# Mutating a minibinder against GDP-mannose pyrophosphatase

The target is GDP-mannose pyrophosphatase from *Coprothermobacter*.

Target sequence: MFKGKFLELELIQEKYEVVRRPAAVGALVYWCSQEKIVMVKHKRPAVNDWVWEIVAGIVEPGESLINAVEREVMEEVGLTVKSVVGLGSFYPTPGYSDEVIHLFYVEADNSKLNRNDTDEDLEPFALKIEDVWKLEHKDMKTLLSLYLSKAKGLLKNMNNG

Starting binder sequence: QKVKRSAEEVIAENPDLSDSLVEVLLAADEIYVYDDDDTGRRYAEVYLEDEDGDVIYYIIRLN

Here is the predicted structure of the unmutated complex.
Amino acid sequence: MFKGKFLELELIQEKYEVVRRPAAVGALVYWCSQEKIVMVKHKRPAVNDWVWEIVAGIVEPGESLINAVEREVMEEVGLTVKSVVGLGSFYPTPGYSDEVIHLFYVEADNSKLNRNDTDEDLEPFALKIEDVWKLEHKDMKTLLSLYLSKAKGLLKNMNNG
Amino acid sequence: QKVKRSAEEVIAENPDLSDSLVEVLLAADEIYVYDDDDTGRRYAEVYLEDEDGDVIYYIIRLN
Repeated sequence: MFKGKFLELELIQEKYEVVRRPAAVGALVYWCSQEKIVMVKHKRPAVNDWVWEIVAGIVEPGESLINAVEREVMEEVGLTVKSVVGLGSFYPTPGYSDEVIHLFYVEADNSKLNRNDTDEDLEPFALKIEDVWKLEHKDMKTLLSLYLSKAKGLLKNMNNG
Repeated sequence: QKVKRSAEEVIAENPDLSDSLVEVLLAADEIYVYDDDDTGRRYAEVYLEDEDGDVIYYIIRLN
């Protein structure tokens, strides 16, 4: 059994190795004044690779989902949230983890992008929606958020895709 | 504590809302307003039905 800051490994029923995780939020961010999607390019130690992702992070104790979204958007890309649309709640990997991620389409603004917390290896990028679809996507929550947002008509300047 | 509001009330109280958010409020089936005492932020929860009959759930930051 291992208990860390961000996960706990547990053996249940004397058999199953389970990773316990706090809830997480994910935010597909539209930067209103620039009419662009904001993505992050995140260095992920577990895969030793840079991965294109939406804004994401864990929900802190006592924190509402909207506050977690607002905090993570400000921390990772420096934008102030104006509105969110719920895209659903999902299990990223129920085969061995109890993690739940709550996904949102987010409209946000500010005069420029910033990264306000540098403990993580991530960089924000503003891209036209058409260019976001051309990225090499290896992150499932990112693709799911894109397709769910498209299905809800939230990406109206996107082609039929 | 969420309080049911009309679109007209929310729009009148929040003149800085973008045209797109005003359109969302005007299309809403139900609108609830609440404050987060910890942050001082105020929100409108908005429920509406899209063209396909699916419910879309917005949270709009009012301040």

All structures and binding outcomes here are computed predictions, and none has been tested by experiment.

## Y to T at position 57

The binder's Y57, on its third strand, only grazes the target's V84, V85 and G86. With threonine in its place, predicted affinity comes out ahead of the starting design's, and the mutation is kept. T57 brushes the same residues just as lightly, so the contacts do not explain the gain.

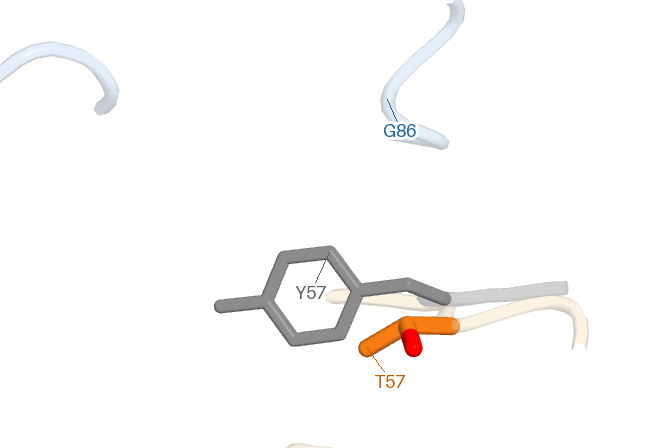
Y to T at position 57 near the target's G86, with the old side chain gray, the new one orange and the target's residue blue. These views use one predicted model apiece and draw its polar contacts as dashes; the text follows the consensus of the predictions, so the two can differ.

## R to K at position 5

R5 lies in a binder loop and makes no lasting contact with the target. Changing it to lysine is predicted to weaken binding relative to the best design so far, so R5 stays. Lysine keeps the positive charge and has no steady partner either, leaving the loss unexplained.

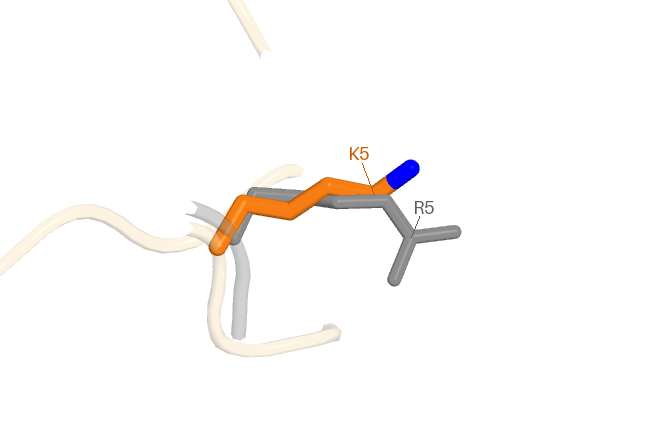
R to K at position 5, with no target residue close enough to draw.

## Y to Q at position 58 and I to D at position 59

On the binder's third strand, Y58 rests against the target's V85, while I59 packs against the target's V84 and shares a backbone hydrogen bond with it. This double mutant is predicted to be a far weaker binder than the best design so far and is dropped.

It has no reliable bound position. Polar side chains probably suit these hydrophobic valines poorly, though the two effects cannot be separated here.

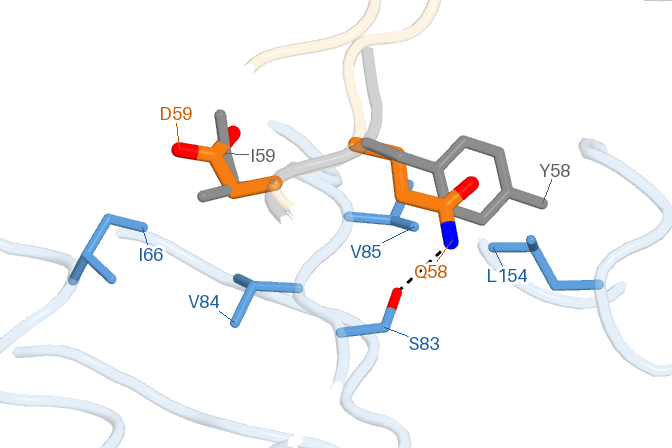
Y to Q at position 58 and I to D at position 59, with the target's I66, S83, V84, V85 and L154.

## Y to V at position 58

This mutant changes only Y58, the binder's cover for the target's V85. The predicted effect on binding is a large reduction, and tyrosine stays. The mutant cannot be placed on the target with confidence. Valine is hydrophobic and suits strands, so the position seems to need more, perhaps the reach and broad face of a ring.

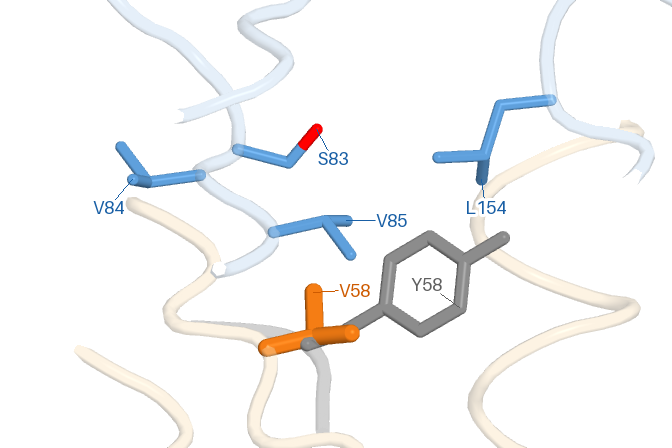
Y to V at position 58, with the target's S83, V84, V85 and L154.

## L to W at position 21 and I to W at position 59

L21, on the binder's second helix, skims the target's K82, S83 and E107, while I59 holds the target's V84. With tryptophan at both positions, predicted affinity falls behind the best design so far, and neither is kept.

W21 leans on the target's S83. W59 keeps the backbone bond and packs against the target's I66, V84 and F104. The binder's T57 gains a backbone bond to the target's G86, but its Y43 loses a hydrogen bond to the target's N67. The bulky rings may shift the binder, so added contact need not mean a better fit.

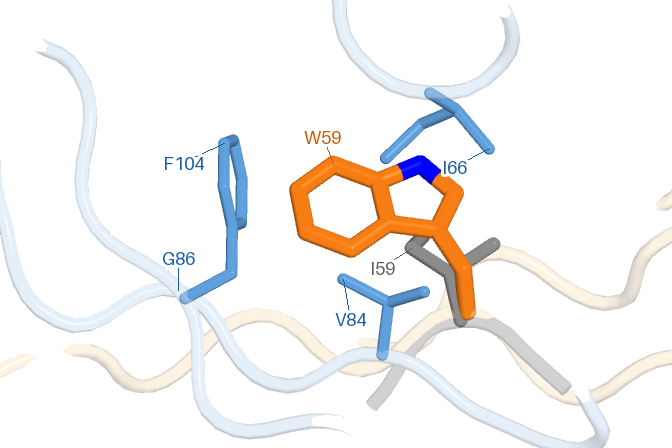
I to W at position 59, with the target's I66, V84, G86 and F104.

## Y to V at position 43

Y43, on the binder's second strand, lies against I66 and E70 of a target helix and hydrogen bonds to that helix's N67 and E70. Valine here is predicted to weaken binding greatly, so Y43 stays. No dependable binding arrangement emerges, plausibly because valine offers neither the ring for packing nor the hydroxyl for hydrogen bonding.

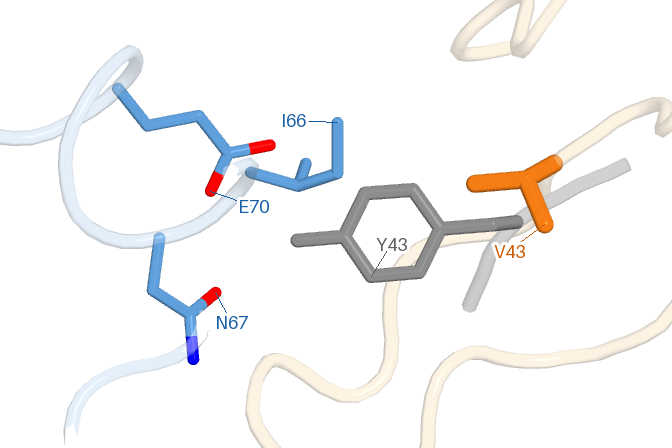
Y to V at position 43, with the target's I66, N67 and E70.

## I to L at position 59

The binder's I59 meets the target's V84 through both backbone and side chain. The leucine mutant is predicted to be a much weaker binder than the best design so far and is discarded. Its placement on the target is uncertain. Leucine has the same atoms as isoleucine but branches farther from the backbone, which suggests that shape matters where these strands pair.

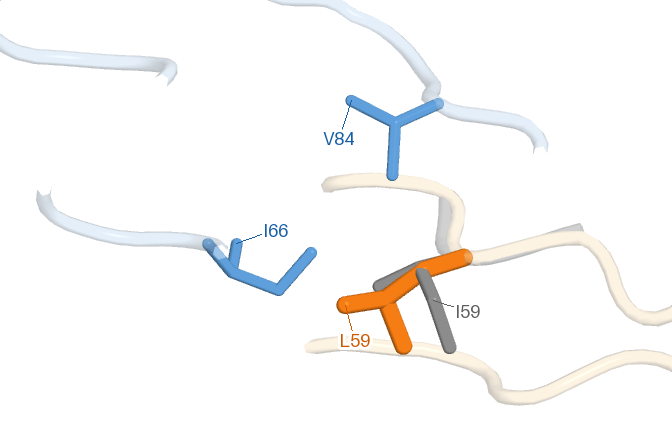
I to L at position 59, laid onto the earlier design's pose, with the target's I66 and V84.

## I to W at position 60

I60, on the binder's third strand, has only glancing contact with the target's K82 and S83. The computed effect of tryptophan on binding is a large reduction, so I60 stays. The mutant finds no convincing position on the target. The large ring may crowd the paired strands or disturb the binder's own fold.

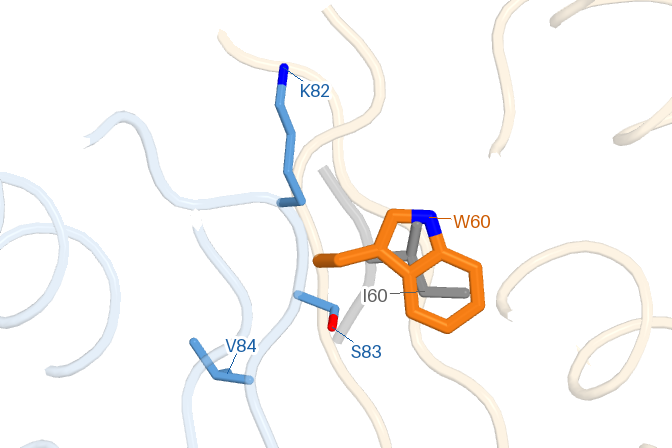
I to W at position 60, laid onto the earlier design's pose, with the target's K82, S83 and V84.

## S to R at position 20 and D to E at position 38

S20, on the binder's second helix, scarcely reaches the target's E107, and D38, in a binder loop, has no steady target partner. The mutant's predicted affinity comes out ahead of the best design so far, and both mutations are carried forward.

R20 forms a salt bridge with the target's E107, while E38 remains unengaged and the binder's Y43 loses its hydrogen bond to the target's N67. The new charge pair is a plausible contributor, but this mutant does not separate the two mutations.

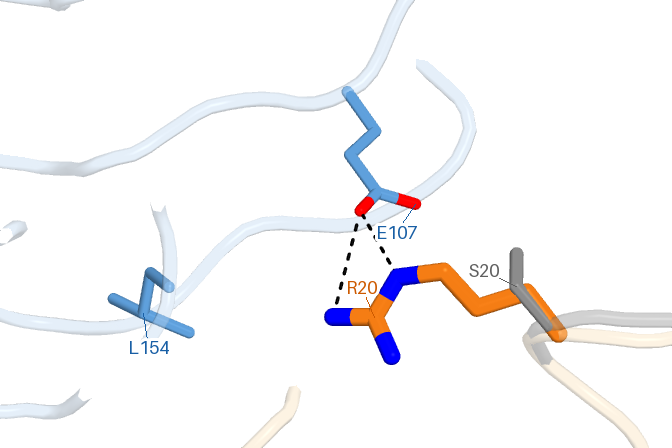
S to R at position 20, with the target's E107 and L154.

## R to K at position 61

R61, on the binder's third strand, forms a salt bridge with the target's E70 and meets the target's K82 through packing and a backbone hydrogen bond. Lysine here sharply weakens predicted binding and is rejected.

K61 keeps both contacts with K82 but loses the salt bridge, while the binder's E38 gains a hydrogen bond to the target's N67. Positive charge alone seems insufficient: reaching E70 probably takes arginine's length and broad, forked tip.

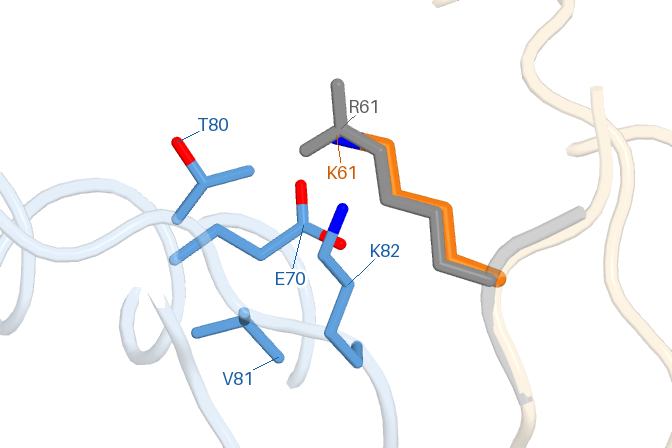
R to K at position 61, with the target's E70, T80, V81 and K82.

## V to P at position 55

V55, on the binder's third strand, lightly brushes the target's K152. The proline mutant is predicted to be a stronger binder and becomes the best design so far. P55 touches K152 just as faintly, so the contacts offer no explanation. Proline restricts the backbone and might steady the approach to the binding strand.

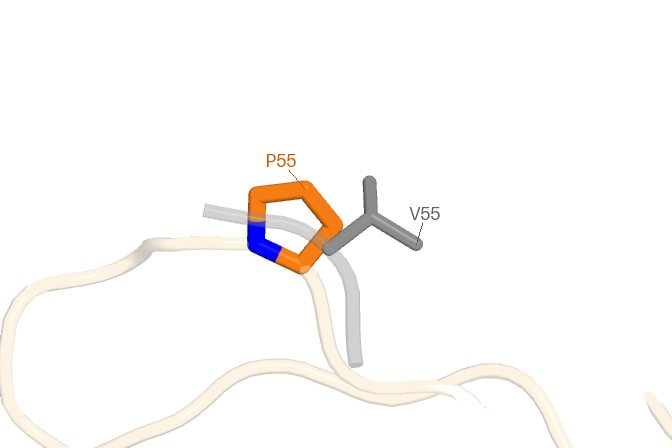
V to P at position 55, with no target residue near enough to show.

## R to A at position 20

The binder's R20 now lies against the target's E107 as well as forming a salt bridge with it. The predicted effect of alanine on binding is a reduction, and R20 stays. A20 makes no lasting target contact. Since the binder's E38 is unchanged, this mutant supports a contribution from the arginine itself.

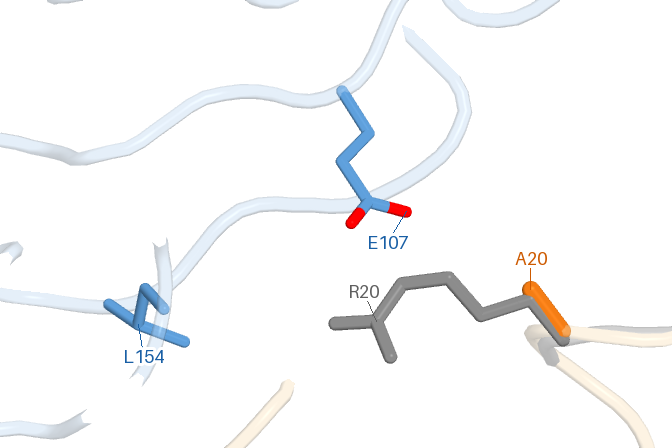
R to A at position 20, with the target's E107 and L154.

## I to E at position 56 and I to L at position 59

On the binder's third strand, I56 packs against the target's V85, and I59 against the target's V84. This mutant's predicted affinity comes out far behind the best design so far, so both isoleucines stay.

E56 merely grazes the target's V85, K152 and L154. L59 keeps the backbone bond to V84 but packs against the target's I66 instead. Lost packing on the valines is a likely cause, although leucine alone already gives a large predicted loss, so glutamate's share is unknown.

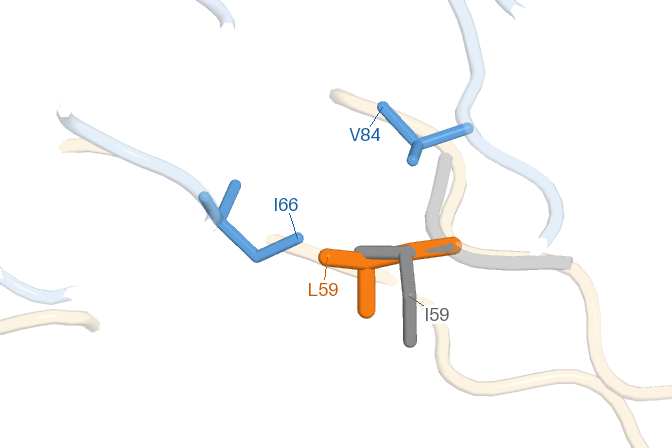
I to L at position 59, with the target's I66 and V84.

## R to D at position 20

This mutation reverses the charge of the binder's R20, the salt-bridge partner of the target's E107. It is predicted to weaken binding and is not kept. D20 pairs with the target's K156 instead. That bridge apparently cannot replace arginine's combination of packing and charge pairing with E107.

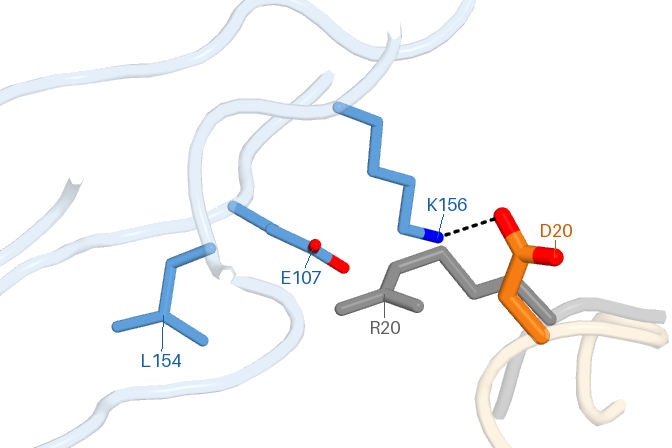
R to D at position 20, with the target's E107, L154 and K156.

## R to N at position 20 and T to I at position 57

The binder's R20 pairs with the target's E107, while its T57 skims the target's V84, V85 and G86. The double mutant is predicted to be a weaker binder than the best design so far and is set aside.

N20 hydrogen bonds to E107, and I57 makes the same faint contacts as threonine. Trading a salt bridge for a neutral hydrogen bond could account for the loss, but neither mutation is tested alone.

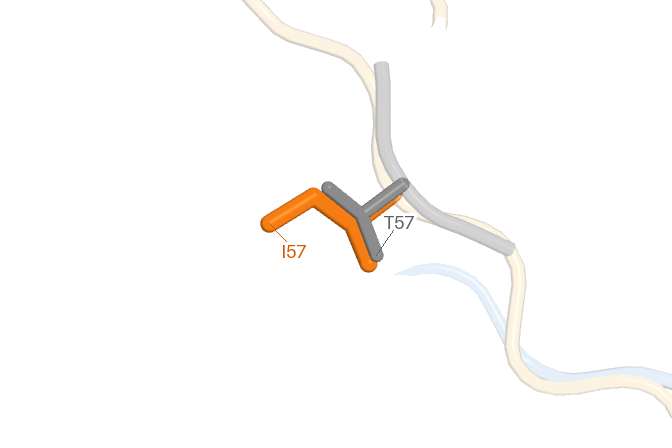
T to I at position 57, with no target residue close enough to appear.

## R to Y at position 41

R41, on the binder's second strand, rests against the target's E70 and forms a salt bridge with it. The modelled effect of tyrosine on binding is a reduction, so R41 stays.

Y41 hardly reaches E70. The binder also loses R61's bridge to E70 and D36's hydrogen bond to the target's N67. Its E38 gains hydrogen bonds to the target's S64 but sits near the target's like-charged E63. R41 thus seems to help organize the surrounding polar network.

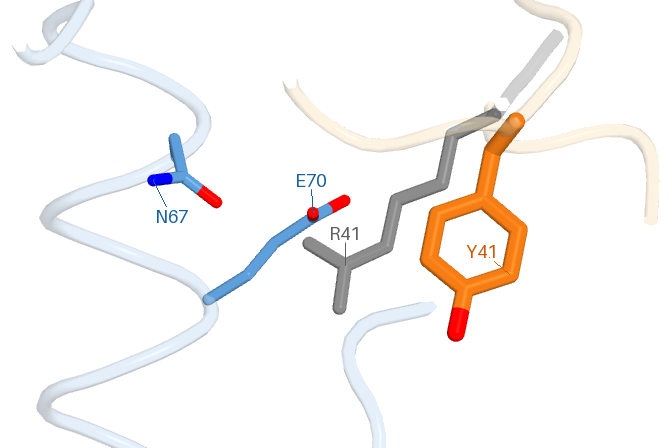
R to Y at position 41, with the target's N67 and E70.

## I to K at position 59

Here lysine replaces the binder's I59, which sits against the target's V84. Predicted affinity comes out behind the best design so far, and isoleucine stays.

K59 preserves the backbone bond to V84 but moves its packing to the target's I66. This again suggests that isoleucine's shape fits best, though the contacts do not explain why lysine costs less than leucine.

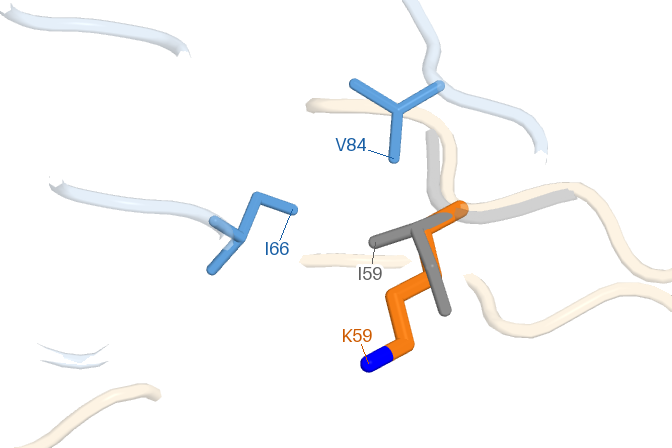
I to K at position 59, with the target's I66 and V84.

## The resulting design

The best design overall carries S to R at position 20, D to E at position 38, V to P at position 55 and Y to T at position 57. It is predicted to bind far better than the starting design, and its interface is modelled with confidence.

Final binder sequence: QKVKRSAEEVIAENPDLSDRLVEVLLAADEIYVYDDDETGRRYAEVYLEDEDGDPITYIIRLN

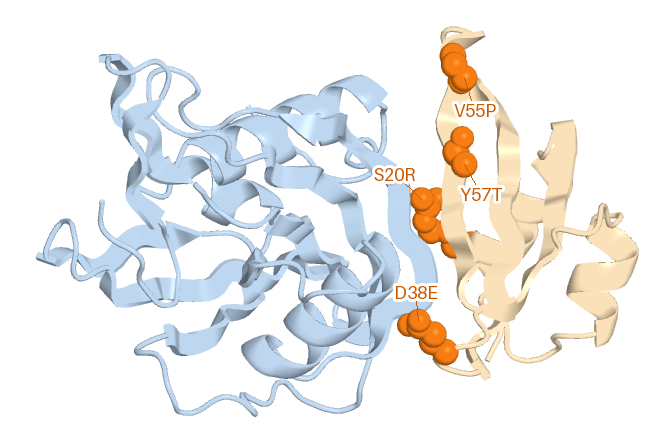
The whole final complex, with the target pale blue, the binder pale orange and side chains that differ from the start as orange spheres.

## What this target wants from a binder

The predictions favor a binder strand whose backbone pairs with the target's K82 and V84, with isoleucine at position 59 against V84 and the hydrophobic I56 and Y58 covering the target's V85. They favor surrounding the target's E70 with the binder's R41, Y43 and R61, while the binder's D36 hydrogen bonds to the target's N67.

Arginine is the preferred residue of those tried at binder position 20, opposite the target's E107. The binder's E51 also pairs with the target's K156, though no mutant tests it. P55 and T57 are favored in the binder despite little direct contact.

The predictions argue against shrinking the binder's tyrosines at 43 and 58, replacing its interface arginines, or putting tryptophan at position 60. Even conservative swaps, I to L at position 59 and R to K at position 61, bring large predicted losses.